The target is a DUF2116 family Zn-ribbon domain-containing protein from Chitinophagaceae.

Target sequence: MDMVNGNRYCRTCNKLLRGRTDKKYCDDQCRNSFNNQLRAERNTPVRNINNWLLKNRRILEQVFIQTKEVSVISRSRLEQMGFRFKYHTHSFTNKKGNTYYYCYEYGYLLLENNCCLIVKSRELEGTAGIL

Starting minibinder: QNRMEKEIKELYKNSPEFRKFYKKVRKQVYKIFSGKSSERIDYLVQEILIAIFEMYEDGDPELAEQIMFNQ

Predicted starting complex, target first:
């Protein structure tokens, strides 16, 4: 409700509105700007989670590419790189009860002694490169 | 798992290729966990190799092979 002292004001630029009582914006440009801002605010939590997923993916990729024989790293080192164990896209638990956590095509398995084995799934390789 | 531990020990005994791979993995683990005893390092290497063999058993042999031989 954009009424002050019986006057109505544009939701975007706060200029005084004249004409129809149901008018909410000066013009289409103001209406579009307001709706774009509202959409951006609604998407903030999604964007934040996606940013952490992308950062995690990059960290796992860095470890995977730089490792010669097996992609092994300590939990502490991953944390130092900024890795957030809370954020993953999916997980897979094998028949032995071991759970692999993935950020798109890169994942990890936590072993004993805070040792992490980094893995890559070939099924998602092309898709995750867009994000 | 005692069965896979025995299999790894037999492979180490009988396969020069596996011994070479084991020693390379051990070198990596030692650099990462250099404060650990030799026994602890070998335990970690075994744990890694068991995880790789379990991936192979679960029907993802390409991933396991990529990890072990295609670096």
């Amino acid at each position: 409700m954009d009424m002050v002292n019986g006057n109505r004001y544009c939701r975007t630029c706060n200029k005084l509105l004249r004409g129809r009582t149901d008018k909410k914006y000066c013009d289409d440009q103001c209406r579009n700007s307001f709706n774009n801002q509202l959409r951006a605010e609604r998407n903030t939590p999604v964007r934040n989670i996606n940013n952490w997923l992308l950062k995690n993916r990059r960290i796992l990729e860095q470890v995977f590419i730089q490792t010669k024989e097996v992609s092994v790293i300590s939990r502490s080192r991953l944390e130092q790189m900024g890795f957030r164990f809370k954020y993953h896209t999916h997980s897979f638990t094998n028949k032995k009860g071991n759970t692999y956590y993935y950020c798109y095509e890169y994942g990890y398995l936590l072993l004993e002694n805070n040792c992490c084995l980094i893995v890559k799934s070939r099924e998602l390789e092309g898709t995750a490169g867009i994000l | 798992q005692n069965r896979m531990e025995k299999e790894i020990k037999e492979l180490y005994k009988n396969s020069p290729e596996f011994r070479k791979f084991y020693k390379k993995v051990r070198k990596q683990v030692y650099k990462i966990f250099s404060g650990k005893s030799s026994e602890r390092i070998d335990y970690l290497v075994q744990e890694i190799l068991i995880a790789i063999f379990e991936m192979y058993e679960d029907g993802d042999p390409e991933l396991a092979e990529q990890i072990m031989f295609n670096q």

Every structure and outcome here reflects a computed view of the interface, not a laboratory measurement.

Q: The binder's Tyr43 hydrogen-bonds to target Glu112, and its Met55 rests against target Tyr100 and Val119. If you tried tyrosine 43 to arginine with methionine 55 to alanine, what outcome for binding would you anticipate?

A: A large predicted improvement, so this candidate becomes the parent, the design to which further mutations are made. Arg43 forms a salt bridge with target Glu112, while Ala55 makes no lasting contact. Charge pairing, relief of crowding or both could be responsible.

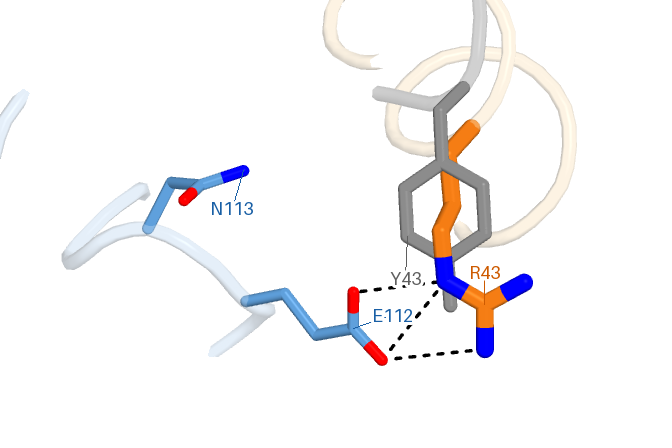
Tyrosine 43 (gray) to arginine (orange), with target Glu112 and Asn113 in blue. Each close-up shows one of several predicted models, with close polar atoms joined by dashes; a bond that most other predictions lack is treated as absent in the text.

Q: Binder Ile48 touches target Val70, Val72 and Leu111, Asp58 bonds to the target's Lys95 backbone, and Gln66 meets target Phe64, Val119 and Lys120. Would you expect isoleucine 48 to valine, aspartate 58 to glutamate and glutamine 66 to methionine to help engagement?

A: No, they are predicted to hinder it. Val48 reaches only target Val70, and Met66 loses a hydrogen bond to the target's Lys120 backbone, though Glu58 keeps its own bond. Either loss may matter.

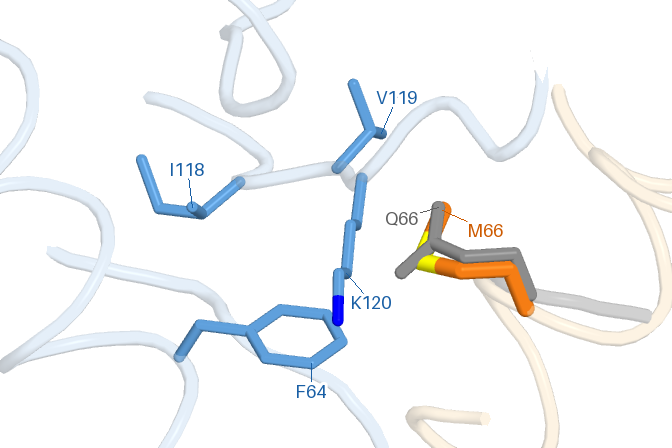
Glutamine 66 to methionine, with target Phe64, Val119 and Lys120.

Q: Binder Gln28 grazes target Thr67, Glu69 and Val70, Asp58 holds target Lys95, and Ile67 lies on target Leu117 and Val119. Would glutamine 28 to leucine, aspartate 58 to tyrosine and isoleucine 67 to leucine tighten or loosen the grip?

A: Loosen it greatly, as modelled. The binder sits differently, with Leu28 on target Val70, Tyr58 on target Phe92 and Leu67 disengaged. No single mutation can be blamed.

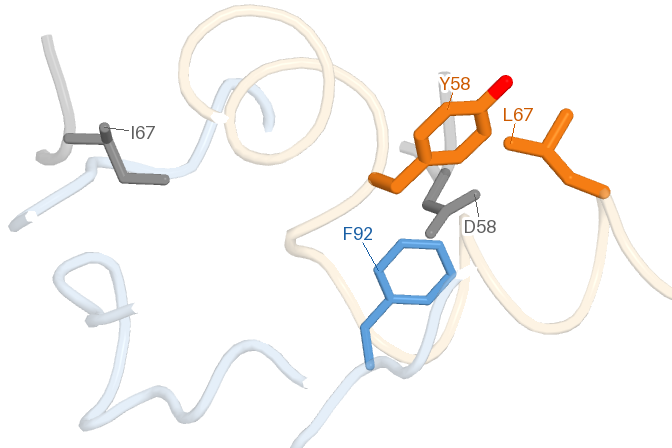
Aspartate 58 to tyrosine and isoleucine 67 to leucine, with target Phe92 and the parent overlaid on the new pose.

Q: Binder Phe33, in a loop, touches target Ser74 and Cys115, and Glu57 forms a salt bridge with target Lys96. After phenylalanine 33 to leucine and glutamate 57 to serine, how well does this candidate bind?

A: About as well as before, by prediction, and the parent stays. Leu33 touches target Asn113 instead, and Ser57 loses the bridge. The contacts do not explain the even result.

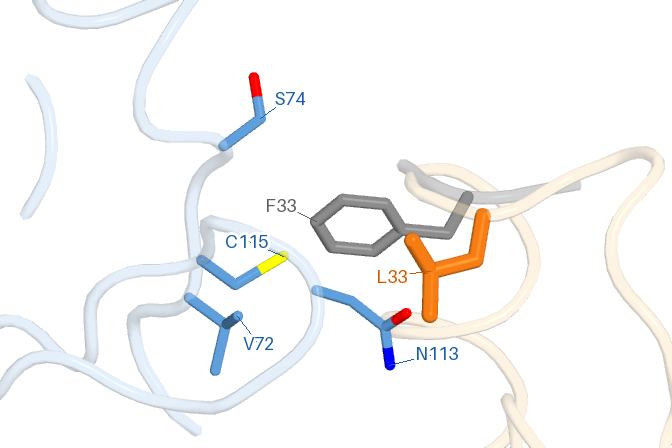
Phenylalanine 33 to leucine, with target Ser74, Asn113 and Cys115.

Q: Would you expect glutamate 57 to serine alone, replacing the partner of target Lys96, to loosen the binder's hold?

A: Yes, the predicted hold loosens. Ser57 makes no lasting contact, suggesting that the salt bridge is useful and that binder Leu33 somehow offsets its loss in the previous candidate.

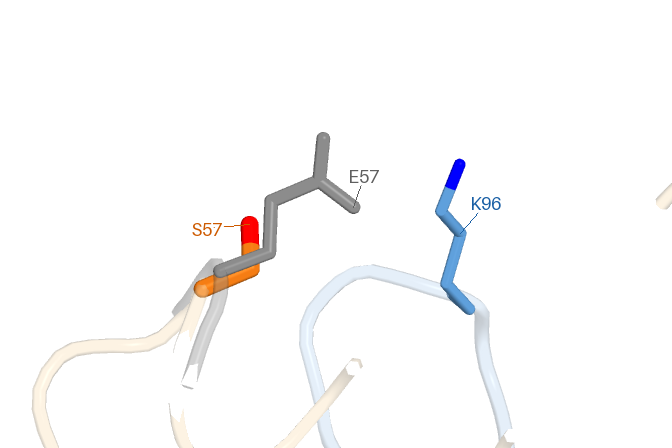
Glutamate 57 to serine, with target Lys96.

Q: Binder Phe21 only brushes target Val70, as Ala51 does target Tyr100, Leu109 and Leu117, and Glu62 target Arg122. What would you anticipate from phenylalanine 21 to tyrosine, alanine 51 to leucine and glutamate 62 to valine?

A: A decline in predicted binding. Leu51 reaches target Asn98 and Leu109, Tyr21 remains marginal and Val62 loses touch. Binder Glu54 also loses its hydrogen bond to target Asn94, perhaps displaced by the bulkier leucine nearby.

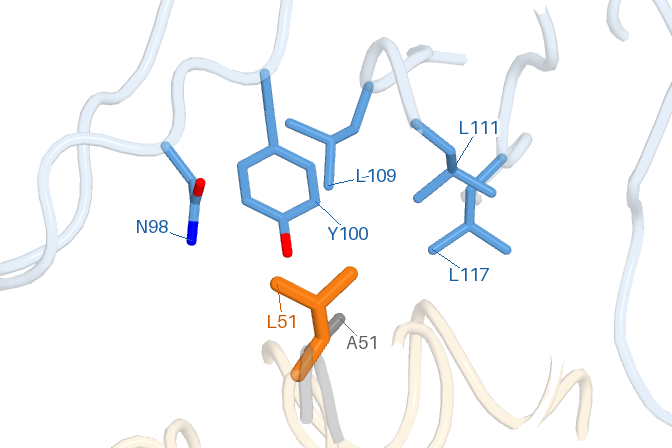
Alanine 51 to leucine, with target Asn98, Tyr100 and Leu109.

Q: Gln66, in the binder's fourth helix, lies against target Phe64 and Val119 and bonds to the target's Lys120 backbone. Would you expect glutamine 66 to aspartate to help engagement?

A: No, it is expected to hinder it. Asp66 leaves those hydrophobic residues for target Lys120, Ser121 and the Arg122 backbone. A negative charge may be costly beside this nonpolar patch.

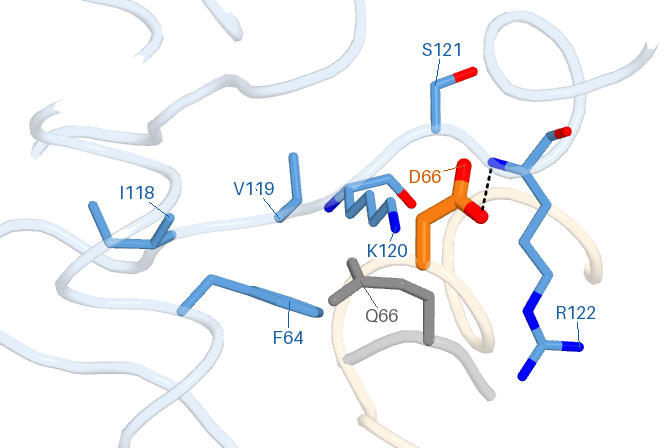
Glutamine 66 to aspartate, with target Phe64 and Val119 through Arg122.

Q: Binder Leu63 nestles against target Tyr100 and Val119. Would leucine 63 to tyrosine tighten or loosen the grip?

A: Loosen it sharply, in the prediction. Tyr63 keeps target Val119 but loses target Tyr100. Its hydroxyl may fit poorly here, since burying a polar group without a partner is costly.

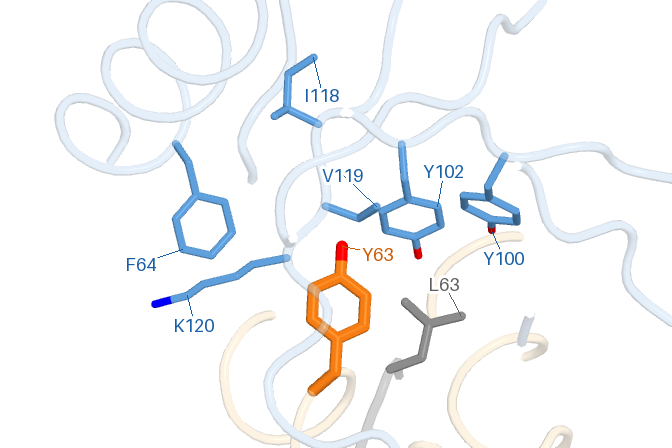
Leucine 63 to tyrosine, with target Tyr100, Tyr102 and Val119.

Q: After leucine 63 to phenylalanine, at that same site against target Tyr100 and Val119, how well does the binder bind?

A: Probably about as well as before, as computed, so the parent keeps leucine. Phe63 retains both contacts, which points to tyrosine's hydroxyl, more than its ring, as the difficulty.

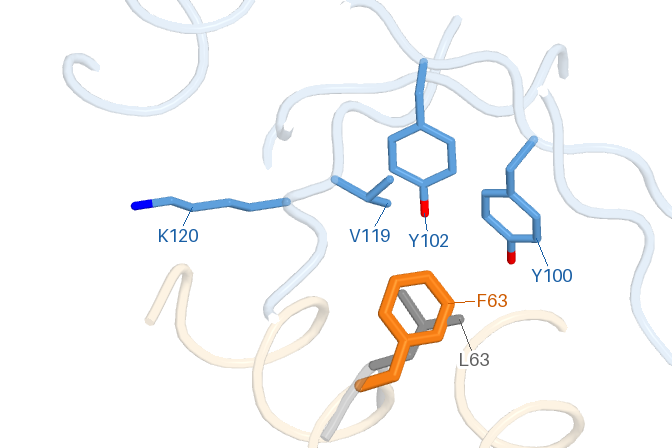
Leucine 63 to phenylalanine, with target Tyr100 and Val119.

Q: Binder Glu54 hydrogen-bonds to target Asn94 and Asn98, and Ile67 covers target Leu117 and Val119. Would you expect glutamate 54 to tryptophan with isoleucine 67 to valine to loosen the hold?

A: Yes, the modelled hold loosens greatly. Trp54 still touches target Lys96 but makes neither hydrogen bond, and the shorter Val67 reaches only target Leu117. Both losses plausibly contribute.

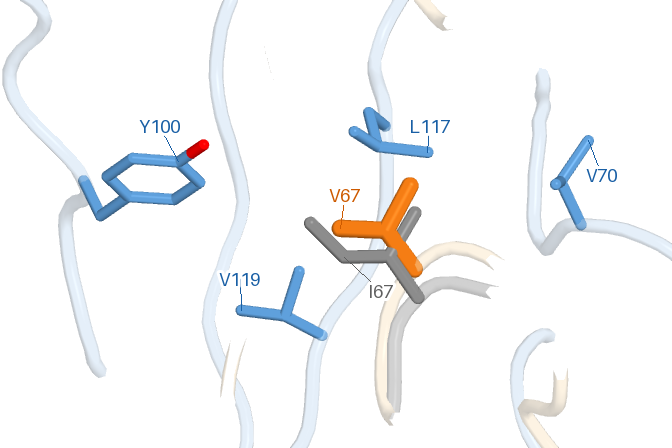
Isoleucine 67 to valine, with target Leu117 and Val119.

Q: Met4, in the binder's first helix, just grazes target Lys96. If you tried methionine 4 to leucine, what would you anticipate?

A: Essentially no change in predicted binding, and the mutation is not kept. Leu4 has no stable contact, so the position seems peripheral.

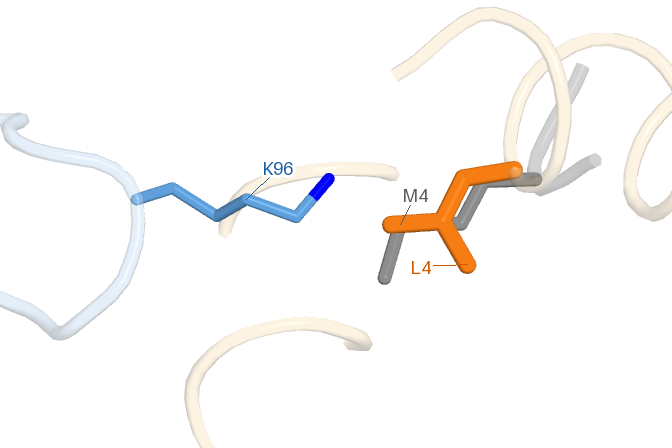
Methionine 4 to leucine, with target Lys96.

Q: Binder Ile67 sits on the target's strand residues Leu117 and Val119. Would you expect isoleucine 67 to arginine to help engagement?

A: No, predicted engagement suffers. Arg67 turns toward the target's loop residues Lys68 and Glu69, bonding to the backbone of the former, and the binder shifts. A charged side chain probably cannot replace the hydrophobic fit.

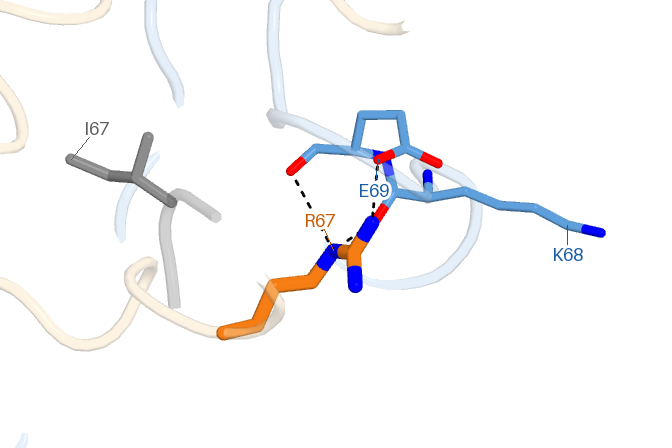
Isoleucine 67 to arginine, with target Lys68 and Glu69 and the parent overlaid on the new pose.

Q: Binder Phe21 skims target Val70, Ile32 touches target Val72 and Ile73, and Asp58 bonds to target Lys95. Would phenylalanine 21 to leucine, isoleucine 32 to arginine and aspartate 58 to valine tighten or loosen the grip?

A: Loosen it, as computed. Arg32 bonds to the target backbone at Thr67 and Val70 but leaves target Ile73, Val58 loses its hydrogen bond, and Leu21 falls out of contact. The new bonds apparently fail to repay the losses.

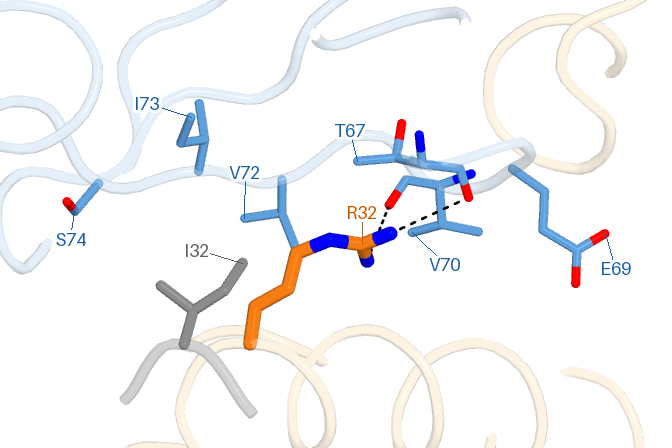
Isoleucine 32 to arginine, with target Thr67, Val70, Val72 and Ile73.

Q: Binder Phe21 lies near target Val70, Leu44 meets target Glu112 and Cys115, and Glu54 bonds to target Asn94 and Asn98. After phenylalanine 21 to leucine, leucine 44 to arginine and glutamate 54 to lysine, how well does this candidate bind?

A: Far less well, by prediction. It cannot be placed reliably on the target, so its contacts are unknown. Repulsion between binder Lys54 and target Lys96 is one possibility.

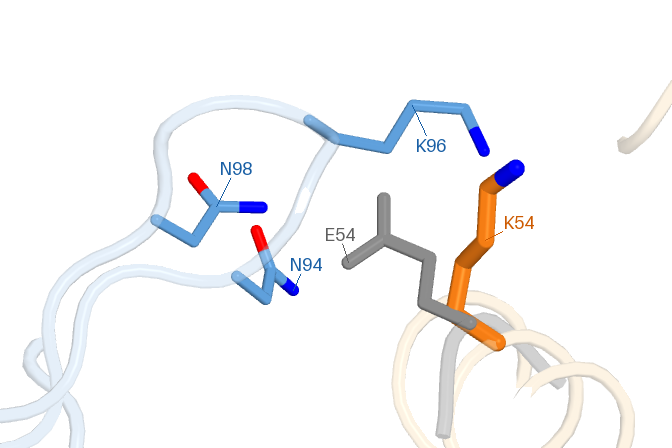
Glutamate 54 to lysine, overlaid on the parent's pose, with target Asn94, Lys96 and Asn98.

Q: Asn70, near the binder's end, hydrogen-bonds to target Ser71 and to the target backbone at Phe64 and Thr67. Would you expect asparagine 70 to glutamine to loosen the hold?

A: Yes, the predicted hold is much weaker. Gln70 keeps the bond to target Ser71 but loses both backbone bonds. One extra methylene probably carries the amide out of position.

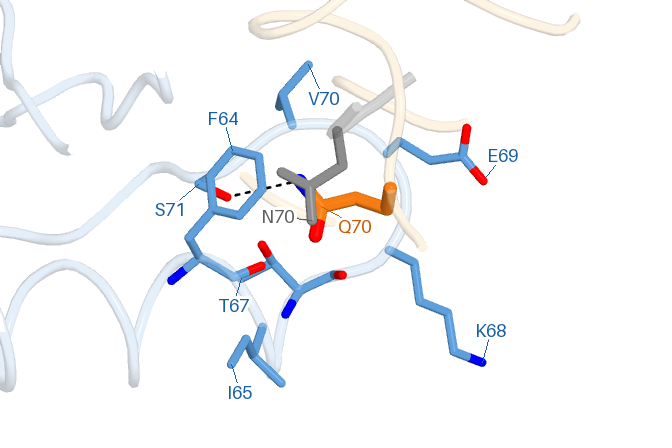
Asparagine 70 to glutamine, with target Phe64, Thr67 and Ser71.

Q: Binder Glu47 touches target Leu111 and bonds to the backbone of target Glu112, close to that residue's negative charge. What would you anticipate from glutamate 47 to glutamine?

A: A predicted improvement, and this candidate becomes the parent. Gln47 keeps those contacts and adds a hydrogen bond to the target's Glu112 side chain. The neutral amide likely removes repulsion while preserving shape.

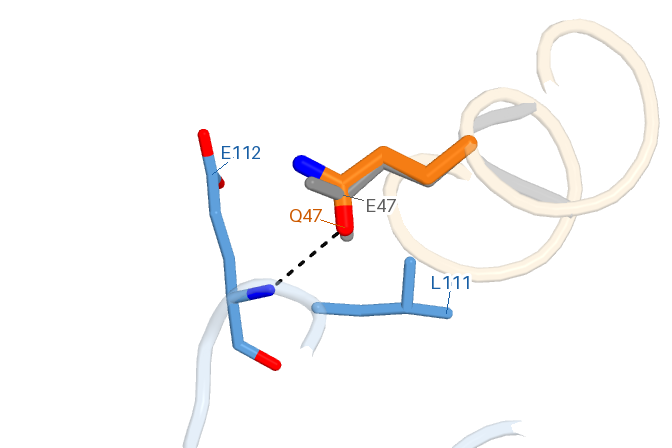
Glutamate 47 to glutamine, with target Leu111 and Glu112.

Q: Tyr30, in the binder's second helix, has no lasting target contact. Would you expect tyrosine 30 to lysine to help engagement?

A: No, modelled engagement seems unaffected, and the parent stays. Lys30 is also out of contact, which probably explains why.

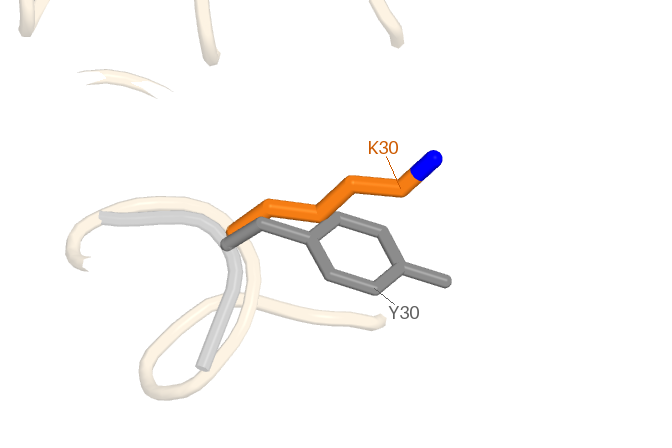
Tyrosine 30 to lysine, with no target residue near enough to show.

Q: Binder Arg40 and Glu62 lightly touch target Asn113 and Arg122, respectively, while Gln66 meets target Phe64, Val119 and Lys120. Would arginine 40 to valine, glutamate 62 to aspartate and glutamine 66 to serine tighten or loosen the grip?

A: Tighten it, as predicted, and all three pass into the new parent. Val40 rests on target Asn113, Asp62 forms a salt bridge with target Arg122, and the small, neutral Ser66 keeps the bond to the target's Lys120 backbone. The bridge may help, but no mutation is tested alone.

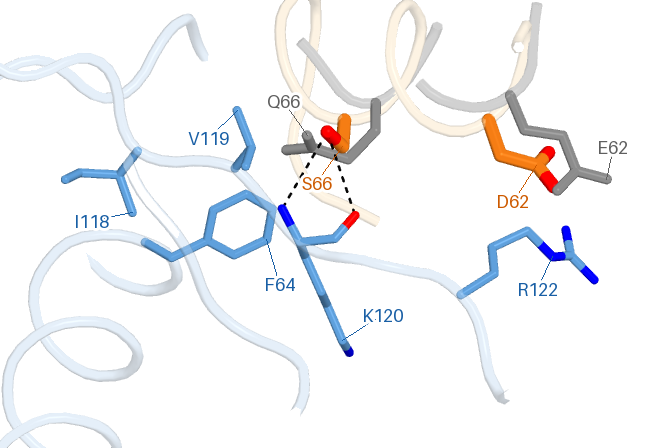
Glutamine 66 to serine and glutamate 62 to aspartate, with target Lys120 and Arg122.

Q: Binder Gln28 now bonds to target Thr67, Ile48 contacts target Val70, Leu111 and Leu117, and Glu57 pairs with target Lys96. After glutamine 28 to glutamate, isoleucine 48 to leucine and glutamate 57 to glycine, how well does this candidate bind?

A: Less well than the parent, by prediction. Leu48 adds target Val72, but Glu28 loses its hydrogen bond and sits by the target's acidic Glu69. Gly57 gives up the salt bridge and may also destabilize its helix.

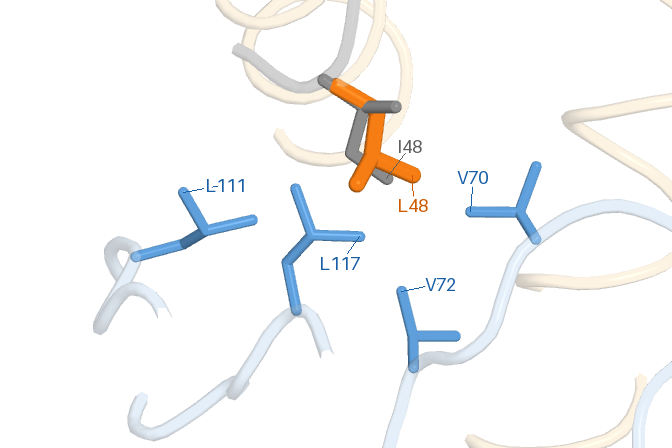
Isoleucine 48 to leucine, with target Val70, Val72, Leu111 and Leu117.

The best design overall carries Val40, Arg43, Gln47, Ala55, Asp62 and Ser66. Its interface is confidently modelled, and it is predicted to bind far better than the start.

Final sequence: QNRMEKEIKELYKNSPEFRKFYKKVRKQVYKIFSGKSSEVIDRLVQQILIAIFEAYEDGDPDLAESIMFNQ

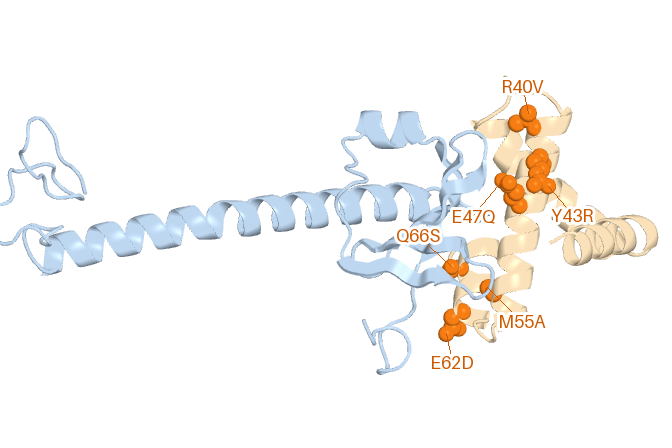
The final complex, with the target pale blue, the binder pale orange and side chains that differ from the start as orange spheres.

The predictions favor a binder that covers the target's strands with hydrophobic side chains: Ile32 on target Val72 and Ile73, Ile48 on target Leu111 and Leu117, leucine or phenylalanine at 63 on target Tyr100 and Val119, and Ile67 on target Leu117 and Val119.

Around that core, they favor complementary polar groups. Binder Arg43 and neutral Gln47 face target Glu112, while the binder's acidic Glu57 and Asp62 meet target Lys96 and Arg122, although Arg43 and Asp62 are only tested alongside other mutations. Binder Glu54 supplies hydrogen bonds to target Asn94 and Asn98, and the short amide of binder Asn70 suits the target backbone.

In the binder, the predictions argue against tyrosine at 63, aspartate at 66, arginine at 67, glutamine at 70 and a negative charge at 47, and they generally discourage trading established hydrogen bonds for extra bulk.